The target is a bacterial haloacid dehalogenase.

Target sequence: MDQLRALIFDLDGVIIDTEALHAEAKRLTFERYGIAVPERLYTEFRGRSDLDMVEHVVRELAGGALSPAEVVGTKHDVFRTLHEKIAPVEGALEFIRLARRRFERLALATSATRENQAFAFEKFDLRPFFDVVVTSEDIRRTKPHPDPYLKAAEKLGLSPGACLVIEDSTNGILSARAAGCAVAAITTSFSRDELRDARADMMVDSFPELASLLAIDAGGPA

Starting minibinder sequence: EYELLMELKEAIRRGASEEELKEMLAEIFKVYFNPVGISRDDLAELLGYIFSEEELERIYKVMKNHYAEIPGGFNEDKVDFYFEQIKEYKKRR

Computed backbone of the complex, before any changes:
Amino acid sequence: MDQLRALIFDLDGVIIDTEALHAEAKRLTFERYGIAVPERLYTEFRGRSDLDMVEHVVRELAGGALSPAEVVGTKHDVFRTLHEKIAPVEGALEFIRLARRRFERLALATSATRENQAFAFEKFDLRPFFDVVVTSEDIRRTKPHPDPYLKAAEKLGLSPGACLVIEDSTNGILSARAAGCAVAAITTSFSRDELRDARADMMVDSFPELASLLAIDAGGPA
Amino acid sequence: EYELLMELKEAIRRGASEEELKEMLAEIFKVYFNPVGISRDDLAELLGYIFSEEELERIYKVMKNHYAEIPGGFNEDKVDFYFEQIKEYKKRR
Repeated sequence: MDQLRALIFDLDGVIIDTEALHAEAKRLTFERYGIAVPERLYTEFRGRSDLDMVEHVVRELAGGALSPAEVVGTKHDVFRTLHEKIAPVEGALEFIRLARRRFERLALATSATRENQAFAFEKFDLRPFFDVVVTSEDIRRTKPHPDPYLKAAEKLGLSPGACLVIEDSTNGILSARAAGCAVAAITTSFSRDELRDARADMMVDSFPELASLLAIDAGGPA
Repeated sequence: EYELLMELKEAIRRGASEEELKEMLAEIFKVYFNPVGISRDDLAELLGYIFSEEELERIYKVMKNHYAEIPGGFNEDKVDFYFEQIKEYKKRR
């Protein structure tokens, strides 16, 4: 009923699927150290920090003999070799094209640097779809503080209440809520149960589901 | 990359000059801020894990005095917020 006038997207885990590359980097890293890691641990630690998973793996599967910080450092080196393989989240690019037609403004708010954001936008031809881009250089405080989404709404020239944020993480949802934005959580990085207590206004498992809830899918009114 | 962090840790232990630590930090942040998908948060978590509170205070002071020469787009306020983040990650451990 209230007219949302803008969408504000997070980048990682919402538009681009960096989680798959992080998982691949960890697999290659553990292989280099000769550690056989069961697939269930990749699921269990999905969306959690590298250090959390690596500490568990070193303690439980390598007898505590390796430095977790060294292993994480190796994982970062490996990830760097994979970065050309980044891919969009399933359905994200089509959703952005639909949203461009149906909302007055689209914005990006990301914790990534301008350089990293620009690389992703160039790779996927996203620049024409976004009226506002906020990167780490534009803000004082990171999520869960409201600063990224307040800055995005400010640059859009809209009240936060006219903006819907699309987020994949607890810290991101809390940030958007603290800014006074409506929030749609998408379960690309965390499960519904993991995100429940952050109290997003909507929770979806895919972009087609979100398009349907917003009435912007192909059958919707212009 | 871990080797650069360990070299920094050893330099702090041996009492290296502020100028030497600044140069080491500039190299560390140059390496960490270039790759796609690795973020300021990733490095903050690792710094909190590796360095003691005393060592972090020394790094903090060097960054406060030299942020214009260290990659990452820091200004005085951003250095403060970055170290608040590092301390928060450290508490979680």

All structures and binding effects described here are computed rather than measured.

## Variant 1: Y49R

Y49R replaces a tyrosine in binder helix 3 that lies against target L51, E55, P68 and A69 and hydrogen-bonds to E55. Predicted binding falls far behind that of the starting design, which remains the reference, meaning the best design so far. The variant cannot be placed reliably on the target. Arginine could in principle pair with target E55, but probably cannot reproduce the packing of the ring.

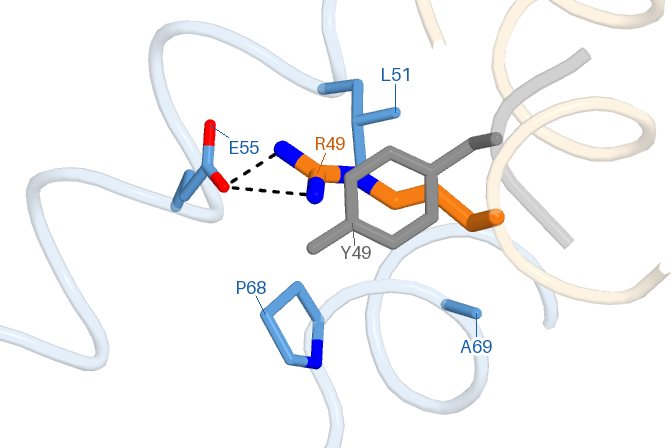
Y49R beside target L51, E55, P68 and A69, with the old side chain gray, the new one orange and target residues blue. These views use one predicted model apiece and draw its polar contacts as dashes; the text goes by what most predictions agree on, which may be fewer bonds.

## Variant 2: I50F and F81E

I50F enlarges a helix 3 residue touching target A69, while F81E replaces a helix 5 ring resting on target R140 and R141. According to the prediction, this variant binds far worse than the reference. No dependable binding mode emerges. Crowding at position 50 or lost aromatic packing at position 81 could each be responsible.

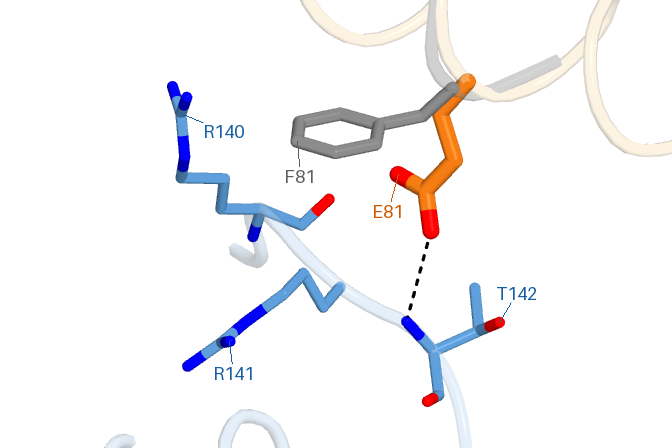
F81E with target R140, R141 and T142.

## Variant 3: V31T

V31T adds a hydroxyl in helix 2, where the valine shares a backbone hydrogen bond with target R80. The substitution is expected to leave binding about the same and is not retained. Threonine only grazes R80, but its similarity in shape to valine may explain the tolerance.

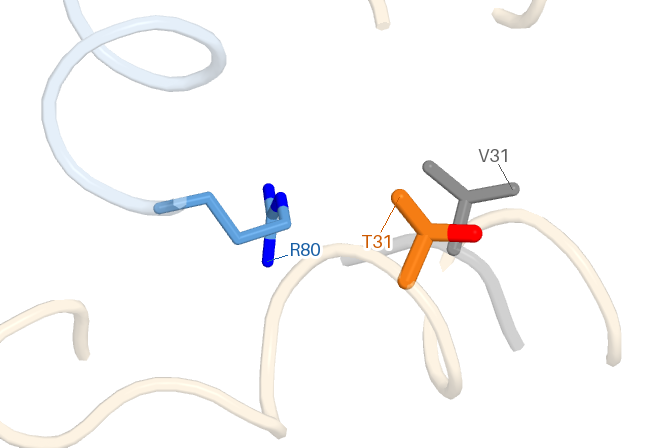
V31T with target R80.

## Variant 4: Y2L and Y82F

Y2L replaces a helix 1 tyrosine lying on target A69 and E70, and Y82F alters a helix 5 residue with no persistent target contact. Modelling indicates that the pair weakens the interface. The bound arrangement becomes uncertain. Loss of the contacting ring at position 2 is a plausible cause, although Y82F cannot be excluded.

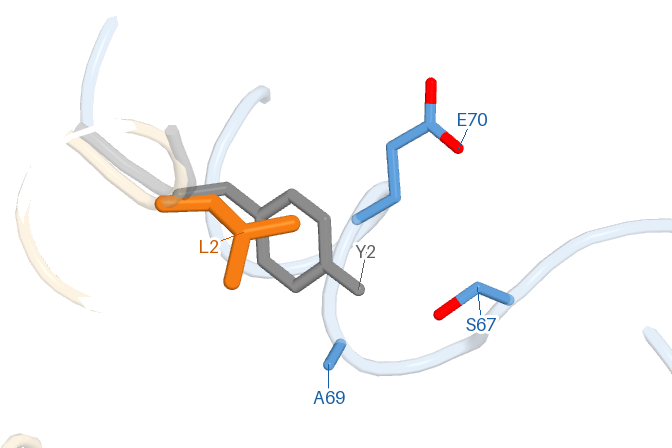
Y2L with target S67, A69 and E70.

## Variant 5: N34V

N34V replaces a helix 2 asparagine in marginal contact with target E115 and N116. Predicted binding surpasses that of the reference, and the substitution is carried forward. Valine itself only brushes E115, but binder G37 gains a backbone hydrogen bond to target N116. The branched side chain may therefore help by positioning the adjoining loop.

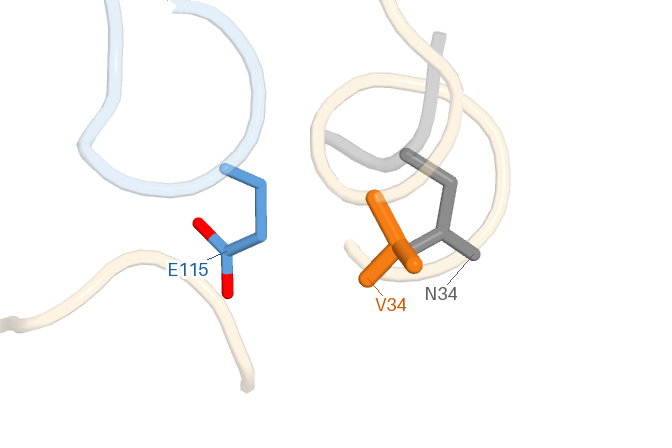
N34V with target E115.

## Variant 6: N75D

N75D introduces a negative charge at a binder loop position that has no stable contact with the target. According to the prediction, the variant binds better than the reference, which it replaces. The aspartate just reaches target R140. This suggests a benefit from a polar partner for that arginine, although the contact is too slight to settle the cause.

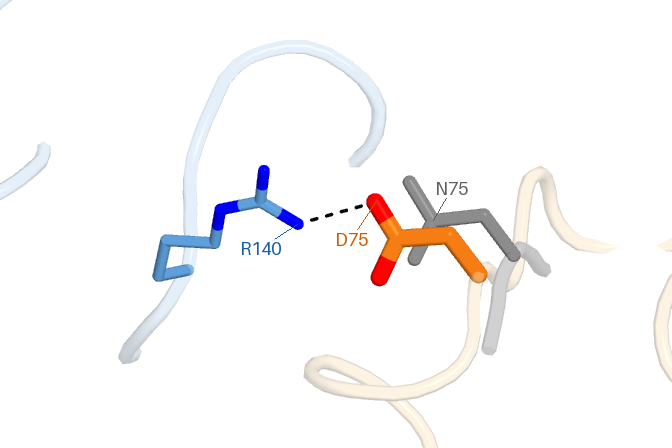
N75D with target R140.

## Variant 7: R93A

R93A truncates the binder's C-terminal arginine, which leans on target L51 and E55 and forms salt bridges with D52 and E55. The substitution is expected to weaken binding, so R93 is kept. Alanine makes no lasting contact, and the likely cost is the loss of a long, positive side chain opposite this acidic patch.

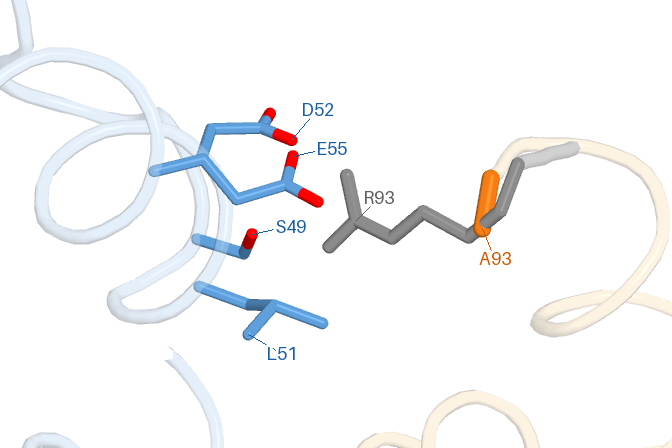
R93A with target S49, L51, D52 and E55.

## Variant 8: R40L and D75Q

R40L replaces a helix 3 arginine that skims target S136, and D75Q replaces the loop aspartate at the edge of target R140. Modelling indicates a stronger interface, and both substitutions enter the reference. Binder L40 still only skims S136, whereas Q75 hydrogen-bonds to R140. Binder K78 also trades its hydrogen bond to the backbone of target E137 for bonds to the backbone of S136 and I139. A better fit along this stretch may underlie the gain, but this comparison alone cannot assign it to either substitution.

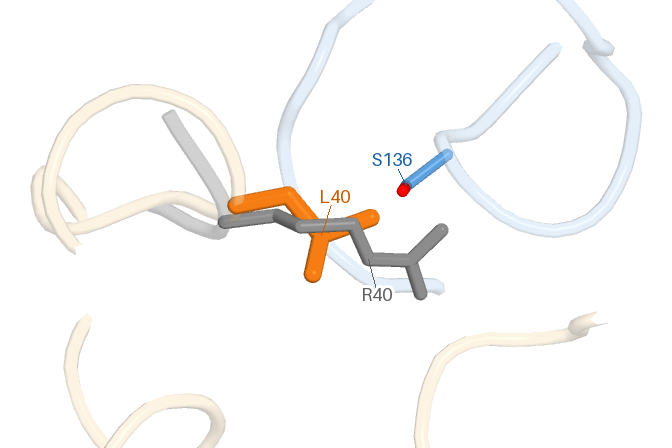
R40L with target S136.

## Variant 9: Q75D

Q75D returns aspartate to the loop, removing the glutamine hydrogen-bonded to target R140 while leaving binder L40 in place. Predicted binding resembles that of the reference, which keeps Q75. Aspartate forms a salt bridge with R140, apparently an even exchange in this background. Because this variant differs from variant 6 only by R40L, the leucine probably accounts for much of the preceding gain, though its own contacts do not explain why.

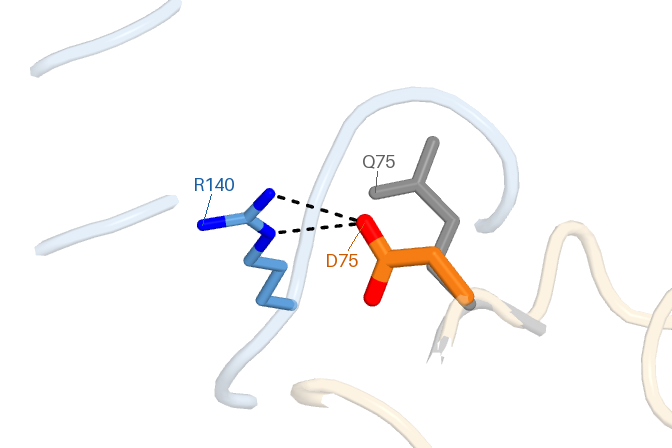
Q75D with target R140.

## Variant 10: Y2M

Y2M places a flexible side chain where the helix 1 tyrosine covers target A69 and E70. According to the prediction, the variant binds worse than the reference. Methionine touches the same residues, so no lost partner explains the result. Taken with variant 4, it suggests that a broad, rigid ring suits this surface better than an aliphatic chain.

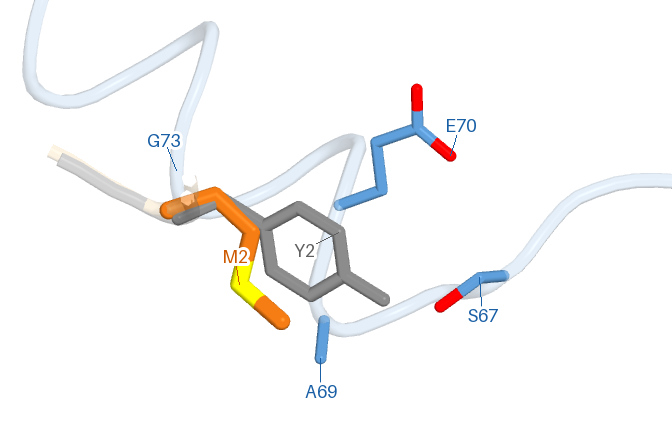
Y2M with target S67, A69, E70 and G73.

## Variant 11: D42T

D42T removes a negative charge from helix 3, where the aspartate makes glancing contact with target H76. Binding is expected to be essentially unchanged, and the reference stands. Threonine meets H76 just as lightly, implying that neither side chain contributes much.

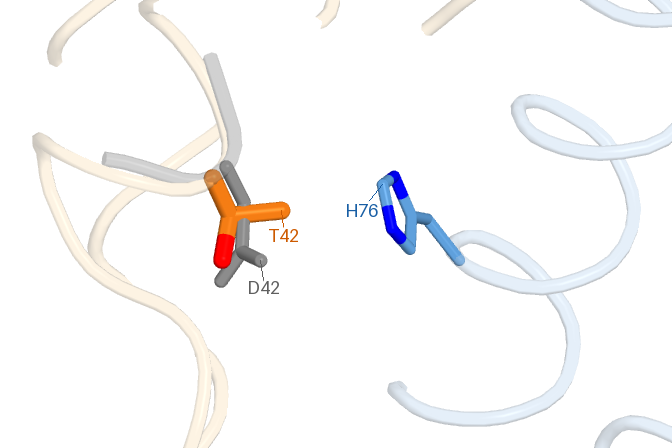
D42T with target H76.

## Variant 12: L46I

L46I moves the branch point of a helix 3 side chain seated against target A69 and V72. In the model the interface remains about as strong, and leucine is retained. Isoleucine keeps V72 but loses A69, while binder P35 gains contact with target H83. The site appears to accept either hydrophobic shape.

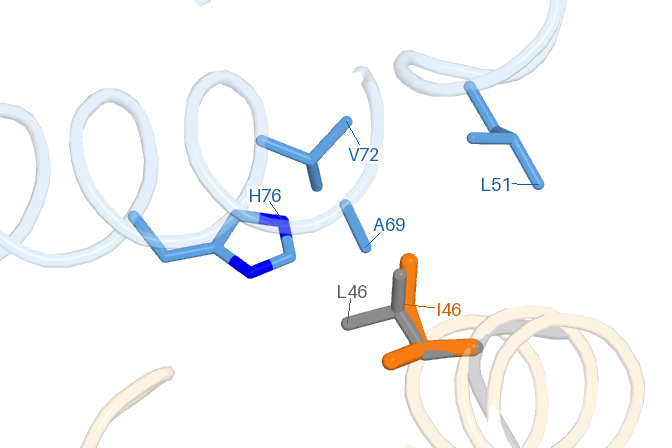
L46I with target L51, A69, V72 and H76.

## Variant 13: K78E and Q85F

Both substitutions lie in helix 5. K78E reverses the charge of a lysine that runs along target R140 and hydrogen-bonds to the backbone of S136 and I139, while Q85F replaces a glutamine hydrogen-bonded to target T142. Predicted binding trails that of the reference by a wide margin.

Binder E78 scarcely reaches target R140 and R141, and F85 has no consistent partner. Farther away, binder F33 loses its contacts with target T113 and N116, and binder P35 leaves target R80. Glutamate cannot donate hydrogen bonds to backbone carbonyls, and the phenylalanine ring cannot replace the bond to T142, so both may contribute.

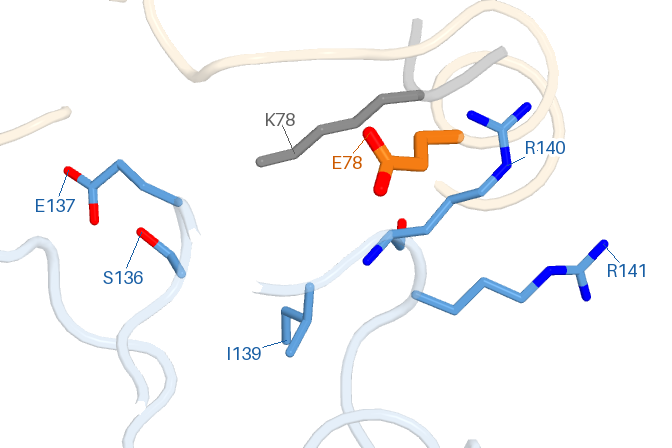
K78E with target S136, E137, I139, R140 and R141.

## Variant 14: Y32F

Y32F removes the hydroxyl from a helix 2 tyrosine that rests against target H76 and hydrogen-bonds to it. According to the prediction, the variant binds much like the reference, and it is not adopted. Phenylalanine contacts target H76 and R80 only faintly, and binder V34 loses a backbone hydrogen bond to target N116. These interactions seem dispensable in this background.

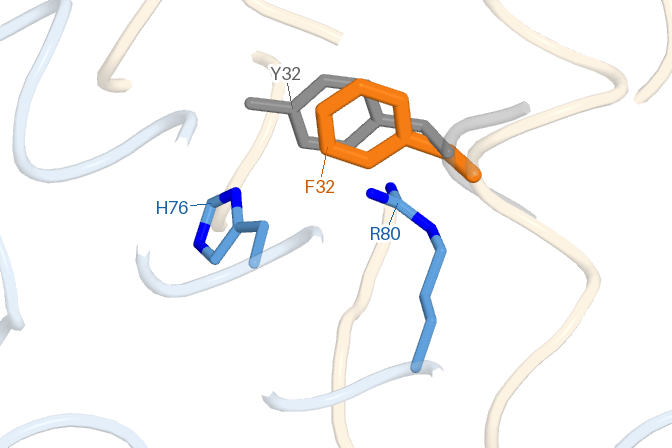
Y32F with target H76 and R80.

## Variant 15: D77W

D77W replaces an aspartate in binder helix 5 that abuts target R140 and forms a salt bridge with it. The substitution is expected to weaken binding and is set aside. Tryptophan lies against target I139 and R140, and binder P35 gains contact with target H83. However, binder K78 loses its hold on I139 and R140, and binder Y49 its packing against target E55. The added surface probably fails to repay the lost salt bridge and the disturbance to K78.

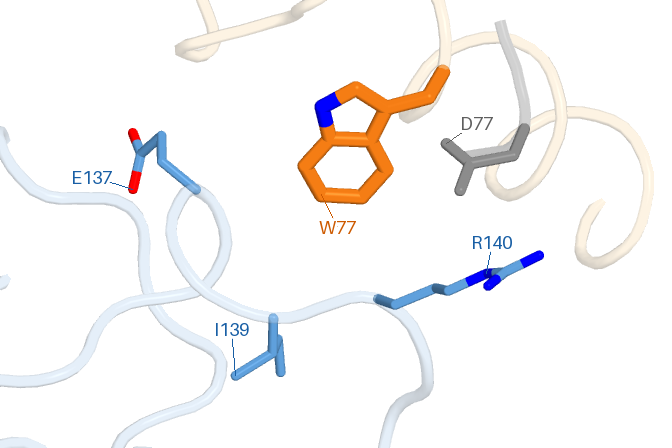
Binder D77W with target E137, I139 and R140.

## Variant 16: E1M

E1M replaces the binder's N-terminal glutamate, which forms a salt bridge with target R80 and a backbone hydrogen bond with target D77, whose negative charge lies near its own. Modelling indicates a stronger interface, and the variant becomes the reference.

Methionine keeps the backbone bond and settles against target G73 and H76. Binder Y32 shifts its packing from H76 to target D77 and R80 and hydrogen-bonds to that aspartate, while binder F33 and V34 lose backbone bonds to target N116. Relief of charge repulsion and the new contacts plausibly outweigh these losses and that of the salt bridge.

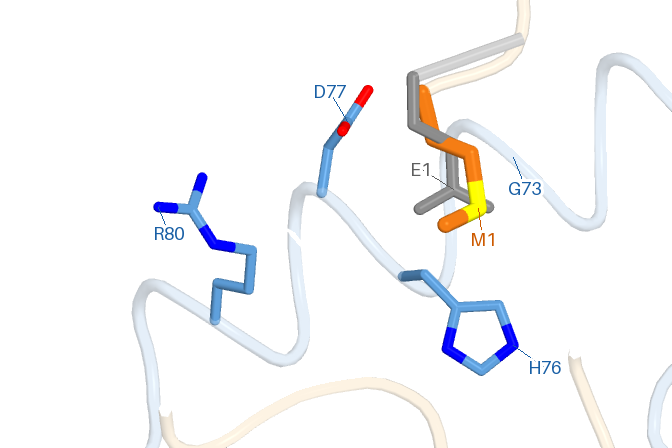
E1M with target G73, H76, D77 and R80.

## Variant 17: Q75D in the M1 background

Q75D now replaces a loop glutamine that lies against target R140 and hydrogen-bonds both to it and to the backbone of target E137. Predicted binding trails that of the reference, so Q75 stays. Aspartate again forms a salt bridge with R140, but lacks the bond to E137. Binder V36 gains contacts with target F79 and N116, whereas binder M1, V31 and Y32 lose interactions with target H76, R80 and D77, respectively. The contrast with variant 9 may arise because glutamine now serves as a hydrogen-bond donor, a role aspartate cannot fill.

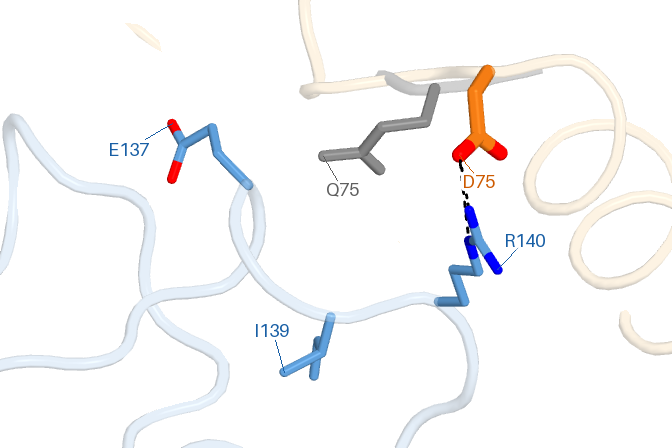
Q75D with target E137, I139 and R140.

## The final design and the target's preferences

Variant 16 ranks best overall. It carries E1M, N34V, R40L and N75Q relative to the starting design and is predicted to bind far better, with a confidently modelled interface.

Final sequence: MYELLMELKEAIRRGASEEELKEMLAEIFKVYFVPVGISLDDLAELLGYIFSEEELERIYKVMKNHYAEIPGGFQEDKVDFYFEQIKEYKKRR

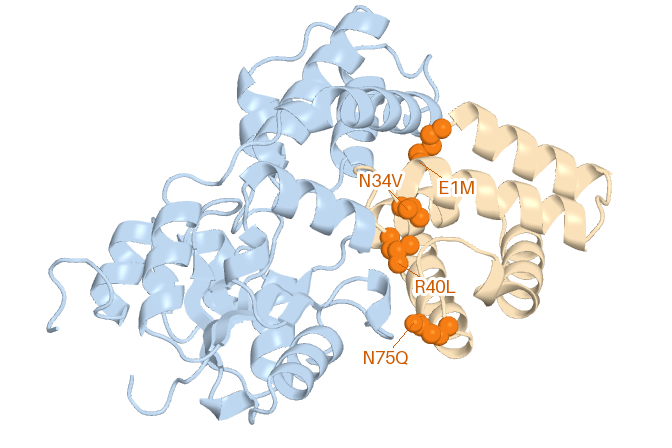
The final complex, with the target pale blue, the binder pale orange and side chains that differ from the start shown as orange spheres.

Along the target surface from L51 to V72, the predictions favor tyrosines at binder positions 2 and 49, leucine or isoleucine at 46, and arginine at 93 opposite target D52 and E55. Beside target D77, they prefer neutral methionine to glutamate at binder position 1.

Around target S136 to R141, they favor a polar cluster on the binder: Q75 for hydrogen bonding, D77 for a salt bridge, and K78 to reach the target backbone. Support for K78, as for binder I50, F81 and Q85, comes only from paired substitutions. Binder V34 and probably L40 help despite modest direct contact, while positions 31, 32 and 42 tolerate the small changes examined.

The predictions disfavor replacing the rings at binder positions 2 and 49, truncating binder R93, or exchanging binder D77 for a bulky aromatic. They also caution against relying on charge complementarity alone, since both variants that trade a contacting ring for a complementary charge are predicted to bind far worse.